How do you grip a helix whose exposed leucines and tyrosine sit among acidic side chains? A binder must cover the greasy patch without leaving nearby charges stranded. That is the problem posed by this bacterial polymerase beta nucleotidyltransferase domain-containing protein.

Target: MKRNLSKINSQILKLNNYFKTNKNIVAVFLFGSFGTDYEQPNSDIDLAILYKNNPTLYNELEIECQLSRFFERDNIDVINLNTAPIDICHEVLYTGNLLYCSDEILLSDFKEKVFKIYGDYGITLKKFYEDLKEGLRIKYGGNR

Starting 63-residue minibinder: PPPLTRRELRDVFEEAKDLTAQGKLDEAERLIRAYQKDFKGLDVDDFLDFLKKKNEQEQRRRQ

Backbone model:
Amino acid sequence: MKRNLSKINSQILKLNNYFKTNKNIVAVFLFGSFGTDYEQPNSDIDLAILYKNNPTLYNELEIECQLSRFFERDNIDVINLNTAPIDICHEVLYTGNLLYCSDEILLSDFKEKVFKIYGDYGITLKKFYEDLKEGLRIKYGGNR
Amino acid sequence: PPPLTRRELRDVFEEAKDLTAQGKLDEAERLIRAYQKDFKGLDVDDFLDFLKKKNEQEQRRRQ
């Protein structure tokens, strides 16, 4: 799903610097209605984080507080992808925007696990190839 | 009473962190103990130590 994130670009840059300081964060996604045609003035910012190792409650709450401060909003929802139901993991991967990734191999392994379990092979395969194509374009300079 | 929502739990966590940063450790402890079940029964002393560590890290970052 394509989103217009232009109004939070500066926050996203600051967030990437923050995420780099935590080696346990593998990937961060934005999902939900924010930046879409369905966004409302009070729309939540829905974020999802994949961790290398499942974090403690304290670490999750600290990250959530920092995200709220960066976005200057209390209406932030953060989903832990390591423990989320498969339906939510699929929604995040299929519809979300990747904001940060520290380990493409771990993220790819997670995507393959989720899509295999979810069982909607046709839709999953289409999204997977679109993401792969974008990743190869970025890595090798647009000759795809 | 009903369990706290995630956002309410985050508010309690942030208040405890602010109290710890102000040196109000007794107040931070009382707050955490009041909501101990919502933090899944985690050890209060470990929680306070975590908050102190994070406050020190934030202060070093600002310098």

All structures and outcomes here are computed predictions, unconfirmed by experiment. Each step makes substitutions in the best binder so far, called the reference, which changes only when a variant beats it.

## Step 1: R7N/R10H/K17N

Binder R7 pairs with target D44 and D77, binder R10 with target E64, and binder K17 with target E62. How does binding shift, if at all, when all three are replaced?

It is predicted to fall sharply, and no reliable pose emerges. Losing so many positive partners for the acids is a likely cause.

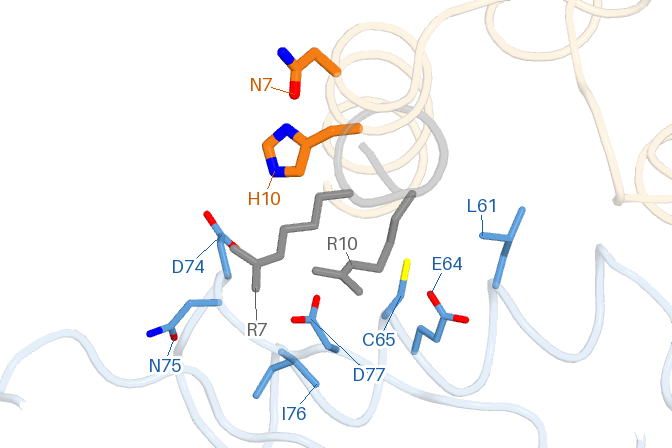
R10H and R7N overlaid on the earlier pose near target E64 and D77, with old side chains gray, new ones orange and target residues blue. Dashes in these pictures mark polar contacts in a single prediction; the text follows the consensus of the predictions, so the two can differ.

## Step 2: F13Y/F47M

Binder F13 rests against target L61, E62 and C65, and binder F47 against target Y58. Would you regret ordering this variant?

No, predicted binding improves, and it becomes the reference. Both positions keep their packing, and Y13 adds a hydrogen bond to target E62. That bond may explain the gain, though M47 could contribute.

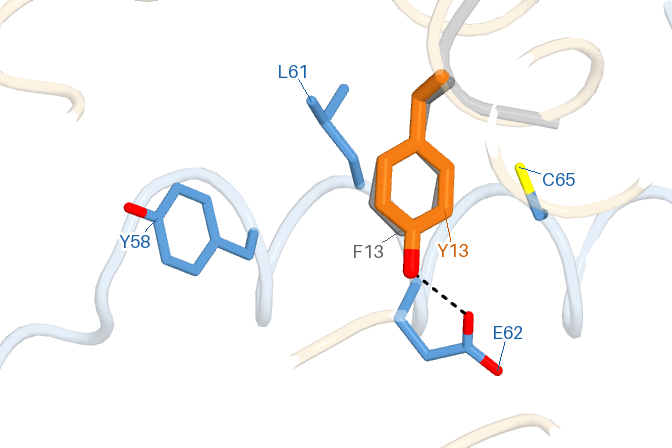
F13Y beside target Y58, L61, E62 and C65.

## Step 3: F50H/K54V

Binder F50 touches target Y58, N59 and E62, and binder K54 also meets that glutamate. Does the variant bind better or worse?

Better, by prediction, so both substitutions are carried forward. H50 touches only target Y58, while V54 stays against target E62. These contacts do not explain the gain.

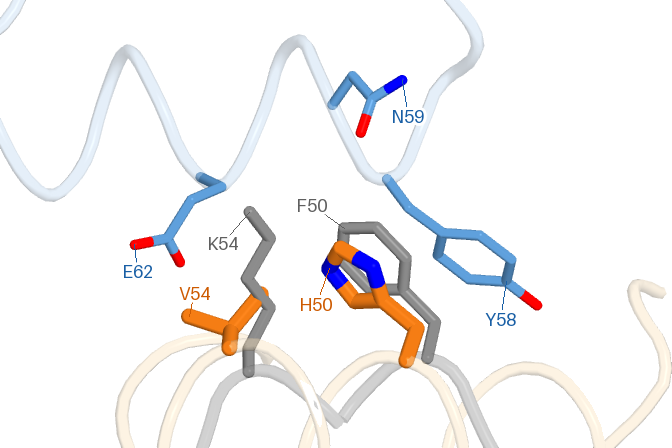
F50H and K54V beside target Y58, N59 and E62.

## Step 4: R6K/D18L

Binder R6 bridges target E60 and E64 and lies against L61; binder D18 grazes target R69. Which way does binding move?

Downward, in the model. K6 keeps target E64 and reaches the V78 backbone but loses E60 and L61, while L18 has no lasting contact. Lysine's single amine probably cannot span two acids as arginine's broad tip does.

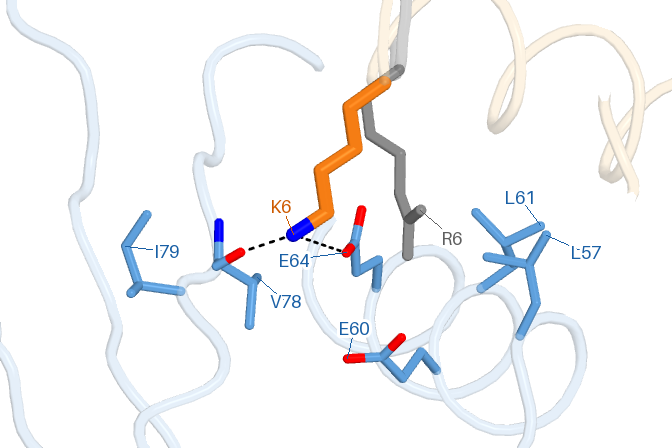
R6K beside target E60, L61, E64 and V78.

## Step 5: R7H/R61N

Binder R7 pairs with target D44 and D77, while binder R61 brushes target Y18 and T21. Is this an order you would regret?

Not really; predicted binding is about the same, and the reference stays. H7 hydrogen-bonds to the target's I76 backbone, and N61 finds no steady partner. The salt bridges at position 7 appear replaceable.

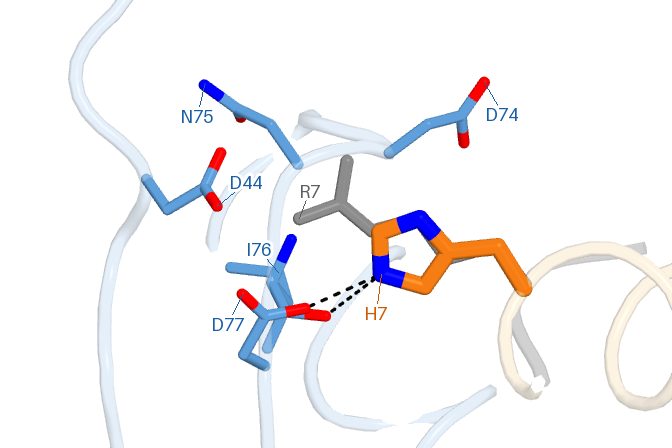
R7H beside target D44, I76 and D77.

## Step 6: Q36K/L42V/D46E

The binder's loop residue L42 covers target L57 and Y58. Binder D46 skims that tyrosine, and Q36 has no stable contact. Is the variant stronger or weaker?

Stronger, as computed, and it becomes the reference. V42 keeps only target Y58, E46 still skims it, and K36 remains unengaged. The contacts offer no clear reason.

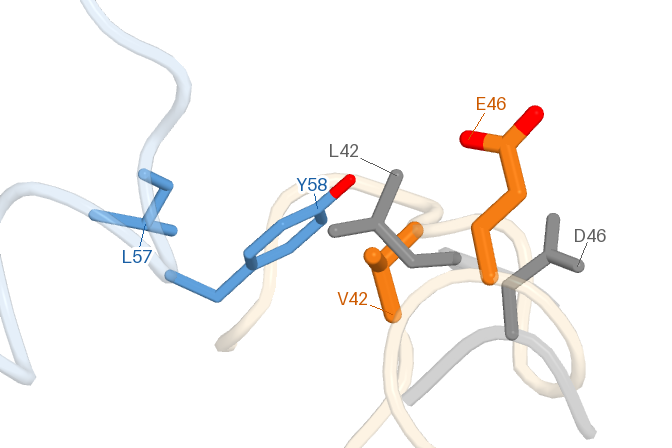
L42V and D46E beside target L57 and Y58.

## Step 7: F39Y/E46N

Binder F39, in helix 2, leans on target L61, while binder E46 grazes target Y58. What happens to binding?

The prediction drops steeply. Y39 leaves target L61 and only brushes L57, N46 settles against target Y58, and binder H50 loses target N59. The added hydroxyl may suit this greasy patch poorly, but neither substitution is tested alone.

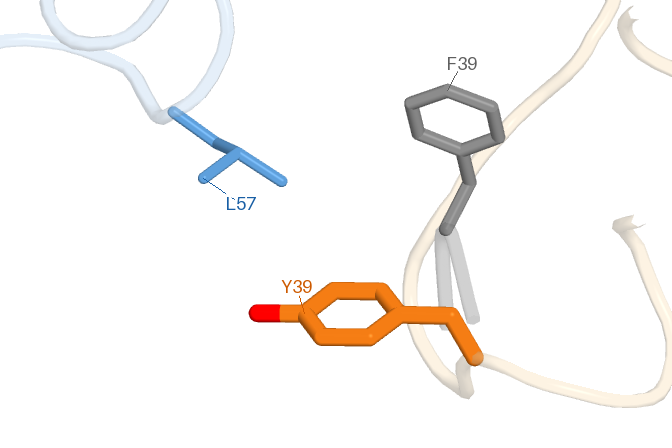
F39Y near target L57, with the old binder overlaid on the new pose.

## Step 8: Y13L/H50F/V54F

Binder Y13 contacts target Y58, L61, E62 and C65. Binder H50 hydrogen-bonds to target N59, and binder V54 touches target E62. Would you regret this combination?

Probably; predicted binding is far worse, with no dependable pose. Leucine lacks tyrosine's ring and hydroxyl, and F54 may crowd the interface, so either could be responsible.

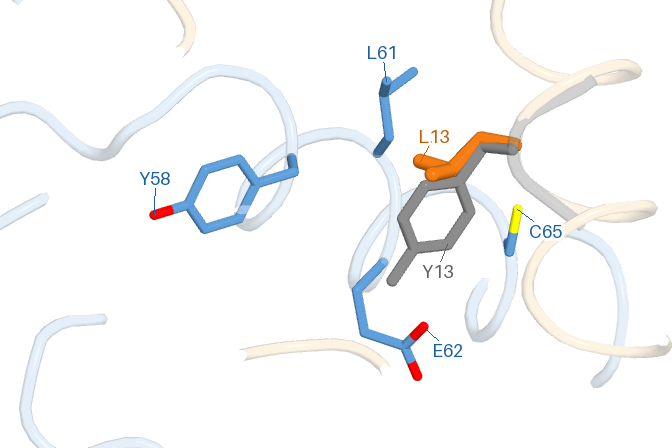
Y13L overlaid on the earlier pose near target Y58, L61, E62 and C65.

## Step 9: R6S/K17R

Binder R6 pairs with target E60 and E64, and binder K17 with target E62. Does the variant bind better or worse than the reference?

Worse, in the model. R17 keeps its salt bridge and adds packing, but S6 hardly reaches target E64. The two bridges lost at position 6 are the likelier cause.

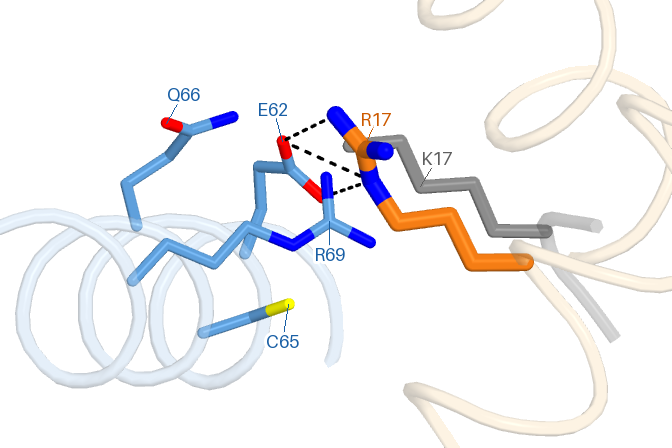
K17R beside target E62 and R69.

## Step 10: E14W/E46M/E58W

Binder E14 and E58 both pair with target R69, and binder E46 skims target Y58. How does binding respond?

It is predicted to fall a long way. W14 lies against target C65 and R69, M46 grazes target T56 and Y58, and W58 loses steady contact. Added bulk seemingly cannot repay the lost salt bridges and hydrogen bond to target Q66.

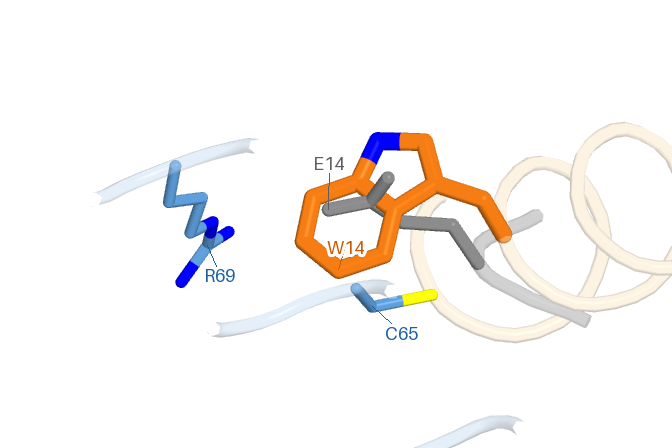
E14W beside target C65 and R69.

## Step 11: R6I/Y13N/F39H

Binder R6, Y13 and F39 all touch target L61, and the first two also engage its acidic neighbours. Would ordering this variant be cause for regret?

Probably; computed binding is much poorer, and the pose is uncertain. The substitutions plausibly strip away both nonpolar cover and partners for the acids.

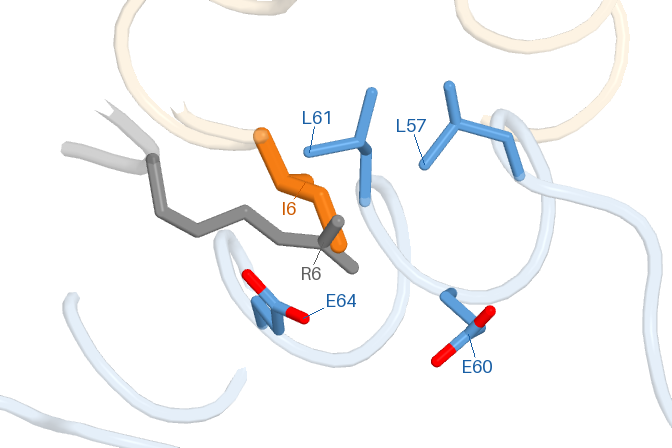
R6I overlaid on the earlier pose near target E60, L61 and E64.

## Step 12: Y13R/K17L

Binder Y13 donates a hydrogen bond to target E62, and binder K17 forms a salt bridge with it. Is binding tighter or looser with these replacements?

Far looser, by prediction, with no trustworthy placement. Arginine offers a charge but presumably cannot reproduce the ring's packing, and leucine cannot pair with an acid.

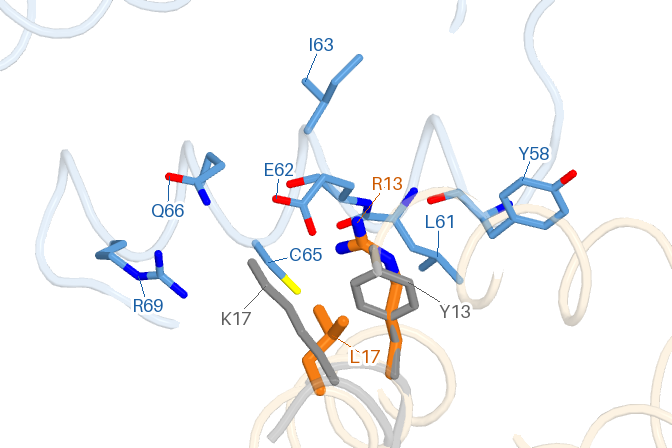
Y13R and K17L overlaid on the earlier pose near target L61, E62 and R69.

## Step 13: R6E/R7H

Binder R6 engages target E60 and E64, and binder R7 engages target D44. Does binding shift?

Predicted binding falls sharply, leaving the pose unresolved. Since R7H is tolerated in step 5, the likelier cause is repulsion between E6 and the target's glutamates.

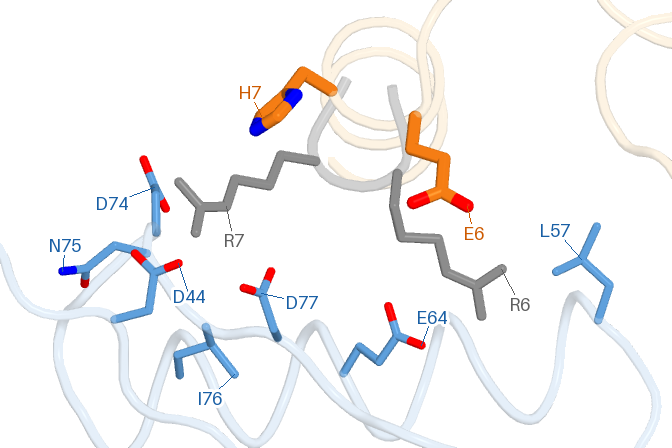
R6E and R7H overlaid on the earlier pose near target D44, E64 and D77.

## Step 14: M47F/H50F

In helix 3, binder M47 and H50 both touch target Y58, and the histidine hydrogen-bonds to target N59. Would you regret restoring the phenylalanines?

Not really; modelled binding is about level, and the reference stands. Both rings meet target Y58, and F50 also touches target N59 and E62. Broader packing may offset the lost hydrogen bond.

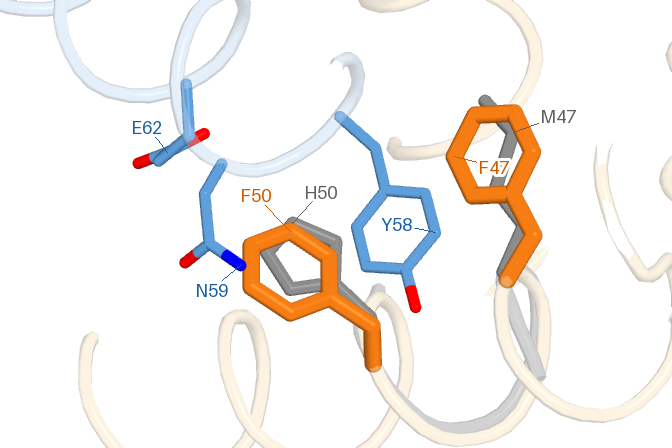
H50F and M47F beside target Y58, N59 and E62.

## Step 15: V42M/H50M

Binder V42 and H50 share target Y58, with the histidine also holding target N59. Do two methionines fare better or worse?

Far worse, in the prediction. Both still touch target Y58, but M50 loses target N59. Flexible chains may fit here less well than a compact valine and a ring, though the contacts hardly explain so large a drop.

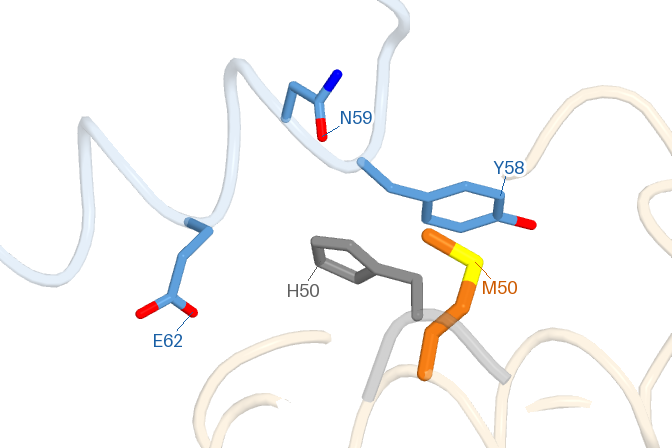
H50M beside target Y58, N59 and E62.

## Step 16: E14V/F39L/H50F

Binder E14 pairs with target R69, binder F39 covers target L61, and binder H50 bonds to target N59. Where does binding go?

It is predicted to stay about level, so the reference is kept. V14 only grazes target C65, and L39 target L57 and L61, while F50 spreads over target Y58, N59 and E62. Gains and losses may cancel.

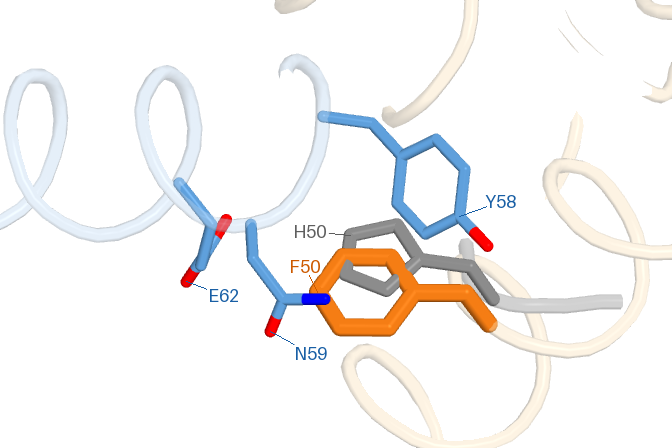
H50F beside target Y58, N59 and E62.

## Step 17: R10H/D38F

Binder R10 pairs with target E64 and hydrogen-bonds to the target backbone at D74 and I76. Binder D38 brushes target L57. Would you be sorry to order this one?

Probably; predicted binding is far weaker, with no settled pose. As in step 1, histidine likely lacks the reach and charge for arginine's network, though F38 may also hurt.

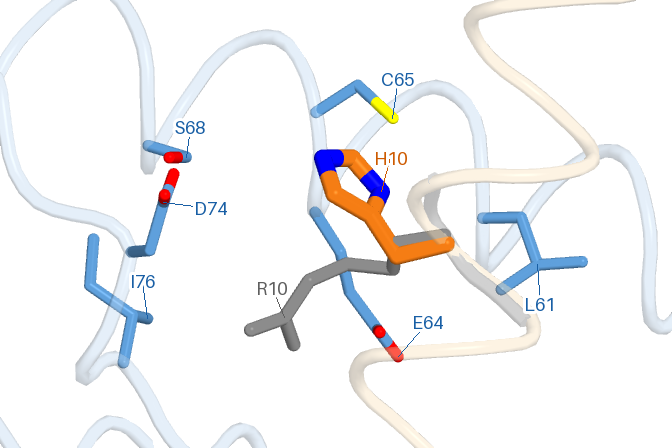
R10H overlaid on the earlier pose near target E64, D74 and I76.

## Step 18: R6I/R61S

Binder R6 bridges target E60 and E64, while binder R61 skims target T21. Does binding rise or fall?

It falls steeply in the model. I6 scarcely meets target L61 and E64, S61 has no steady partner, and binder H50 loses target N59. Step 5 tolerates replacing R61, which points toward position 6.

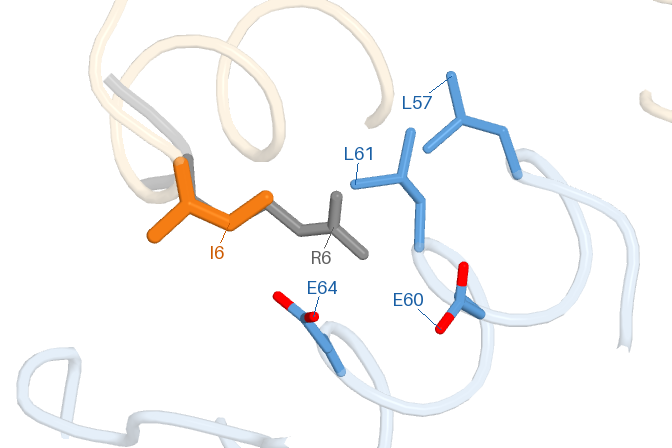
R6I beside target E60, L61 and E64.

## Step 19: R6K/D38E

Binder R6 spans target E60 and E64, and binder D38 grazes target L57. How does binding shift when both charges are preserved?

Downward, by prediction. E38 still just grazes target L57, and K6 again engages target E64 and the V78 backbone while missing E60. Arginine's shape seems to matter as well as its charge.

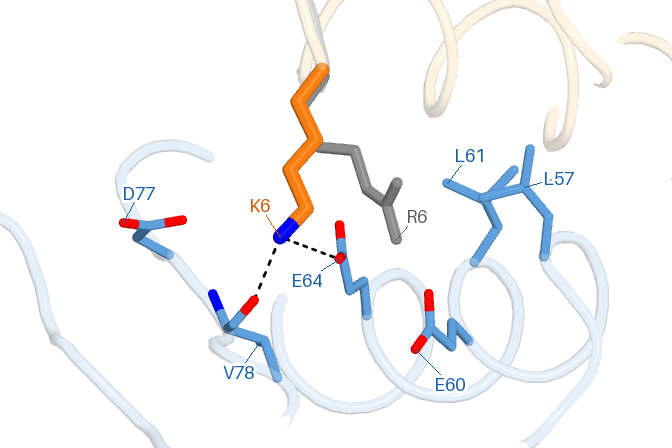
R6K beside target E60, E64 and V78.

## What the target asks of a binder

The best design comes from step 6. It carries F13Y/Q36K/L42V/D46E/F47M/F50H/K54V and is predicted to bind far better than the start.

Final sequence: PPPLTRRELRDVYEEAKDLTAQGKLDEAERLIRAYKKDFKGVDVDEMLDHLKKVNEQEQRRRQ

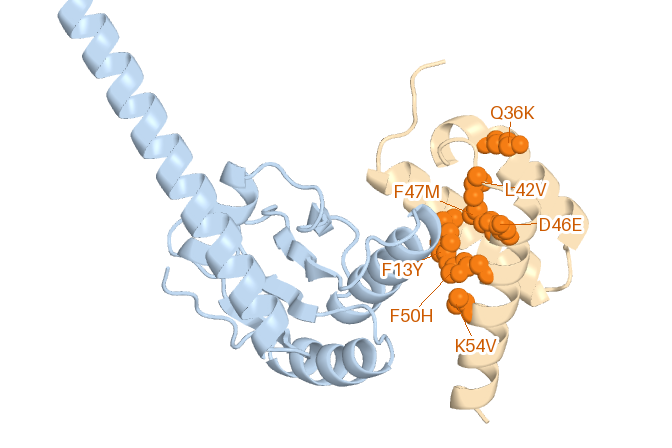
The final complex, with the target pale blue, the binder pale orange and side chains changed from the start as orange spheres.

The predictions favor an interface carried by binder helix 1: arginine at 6 for target E60 and E64, arginine at 10 for target E64 and the nearby backbone, and tyrosine at 13 to cover target L61 and bond to E62. A positive residue at 17 also suits that glutamate, while position 7 appears more forgiving.

Around target Y58, they favor valine at binder position 42, methionine or phenylalanine at 47, and histidine or phenylalanine at 50. Binder F39 adds cover for target L61, and binder E14 and E58 complement target R69, although E14 can be replaced in one combination.

They disfavor replacing binder R6 or R10, removing the ring at 13 or 50, pairing F39Y with E46N, and trading the acids at 14 and 58 for tryptophans. Because every step combines substitutions, each of these preferences remains an inference.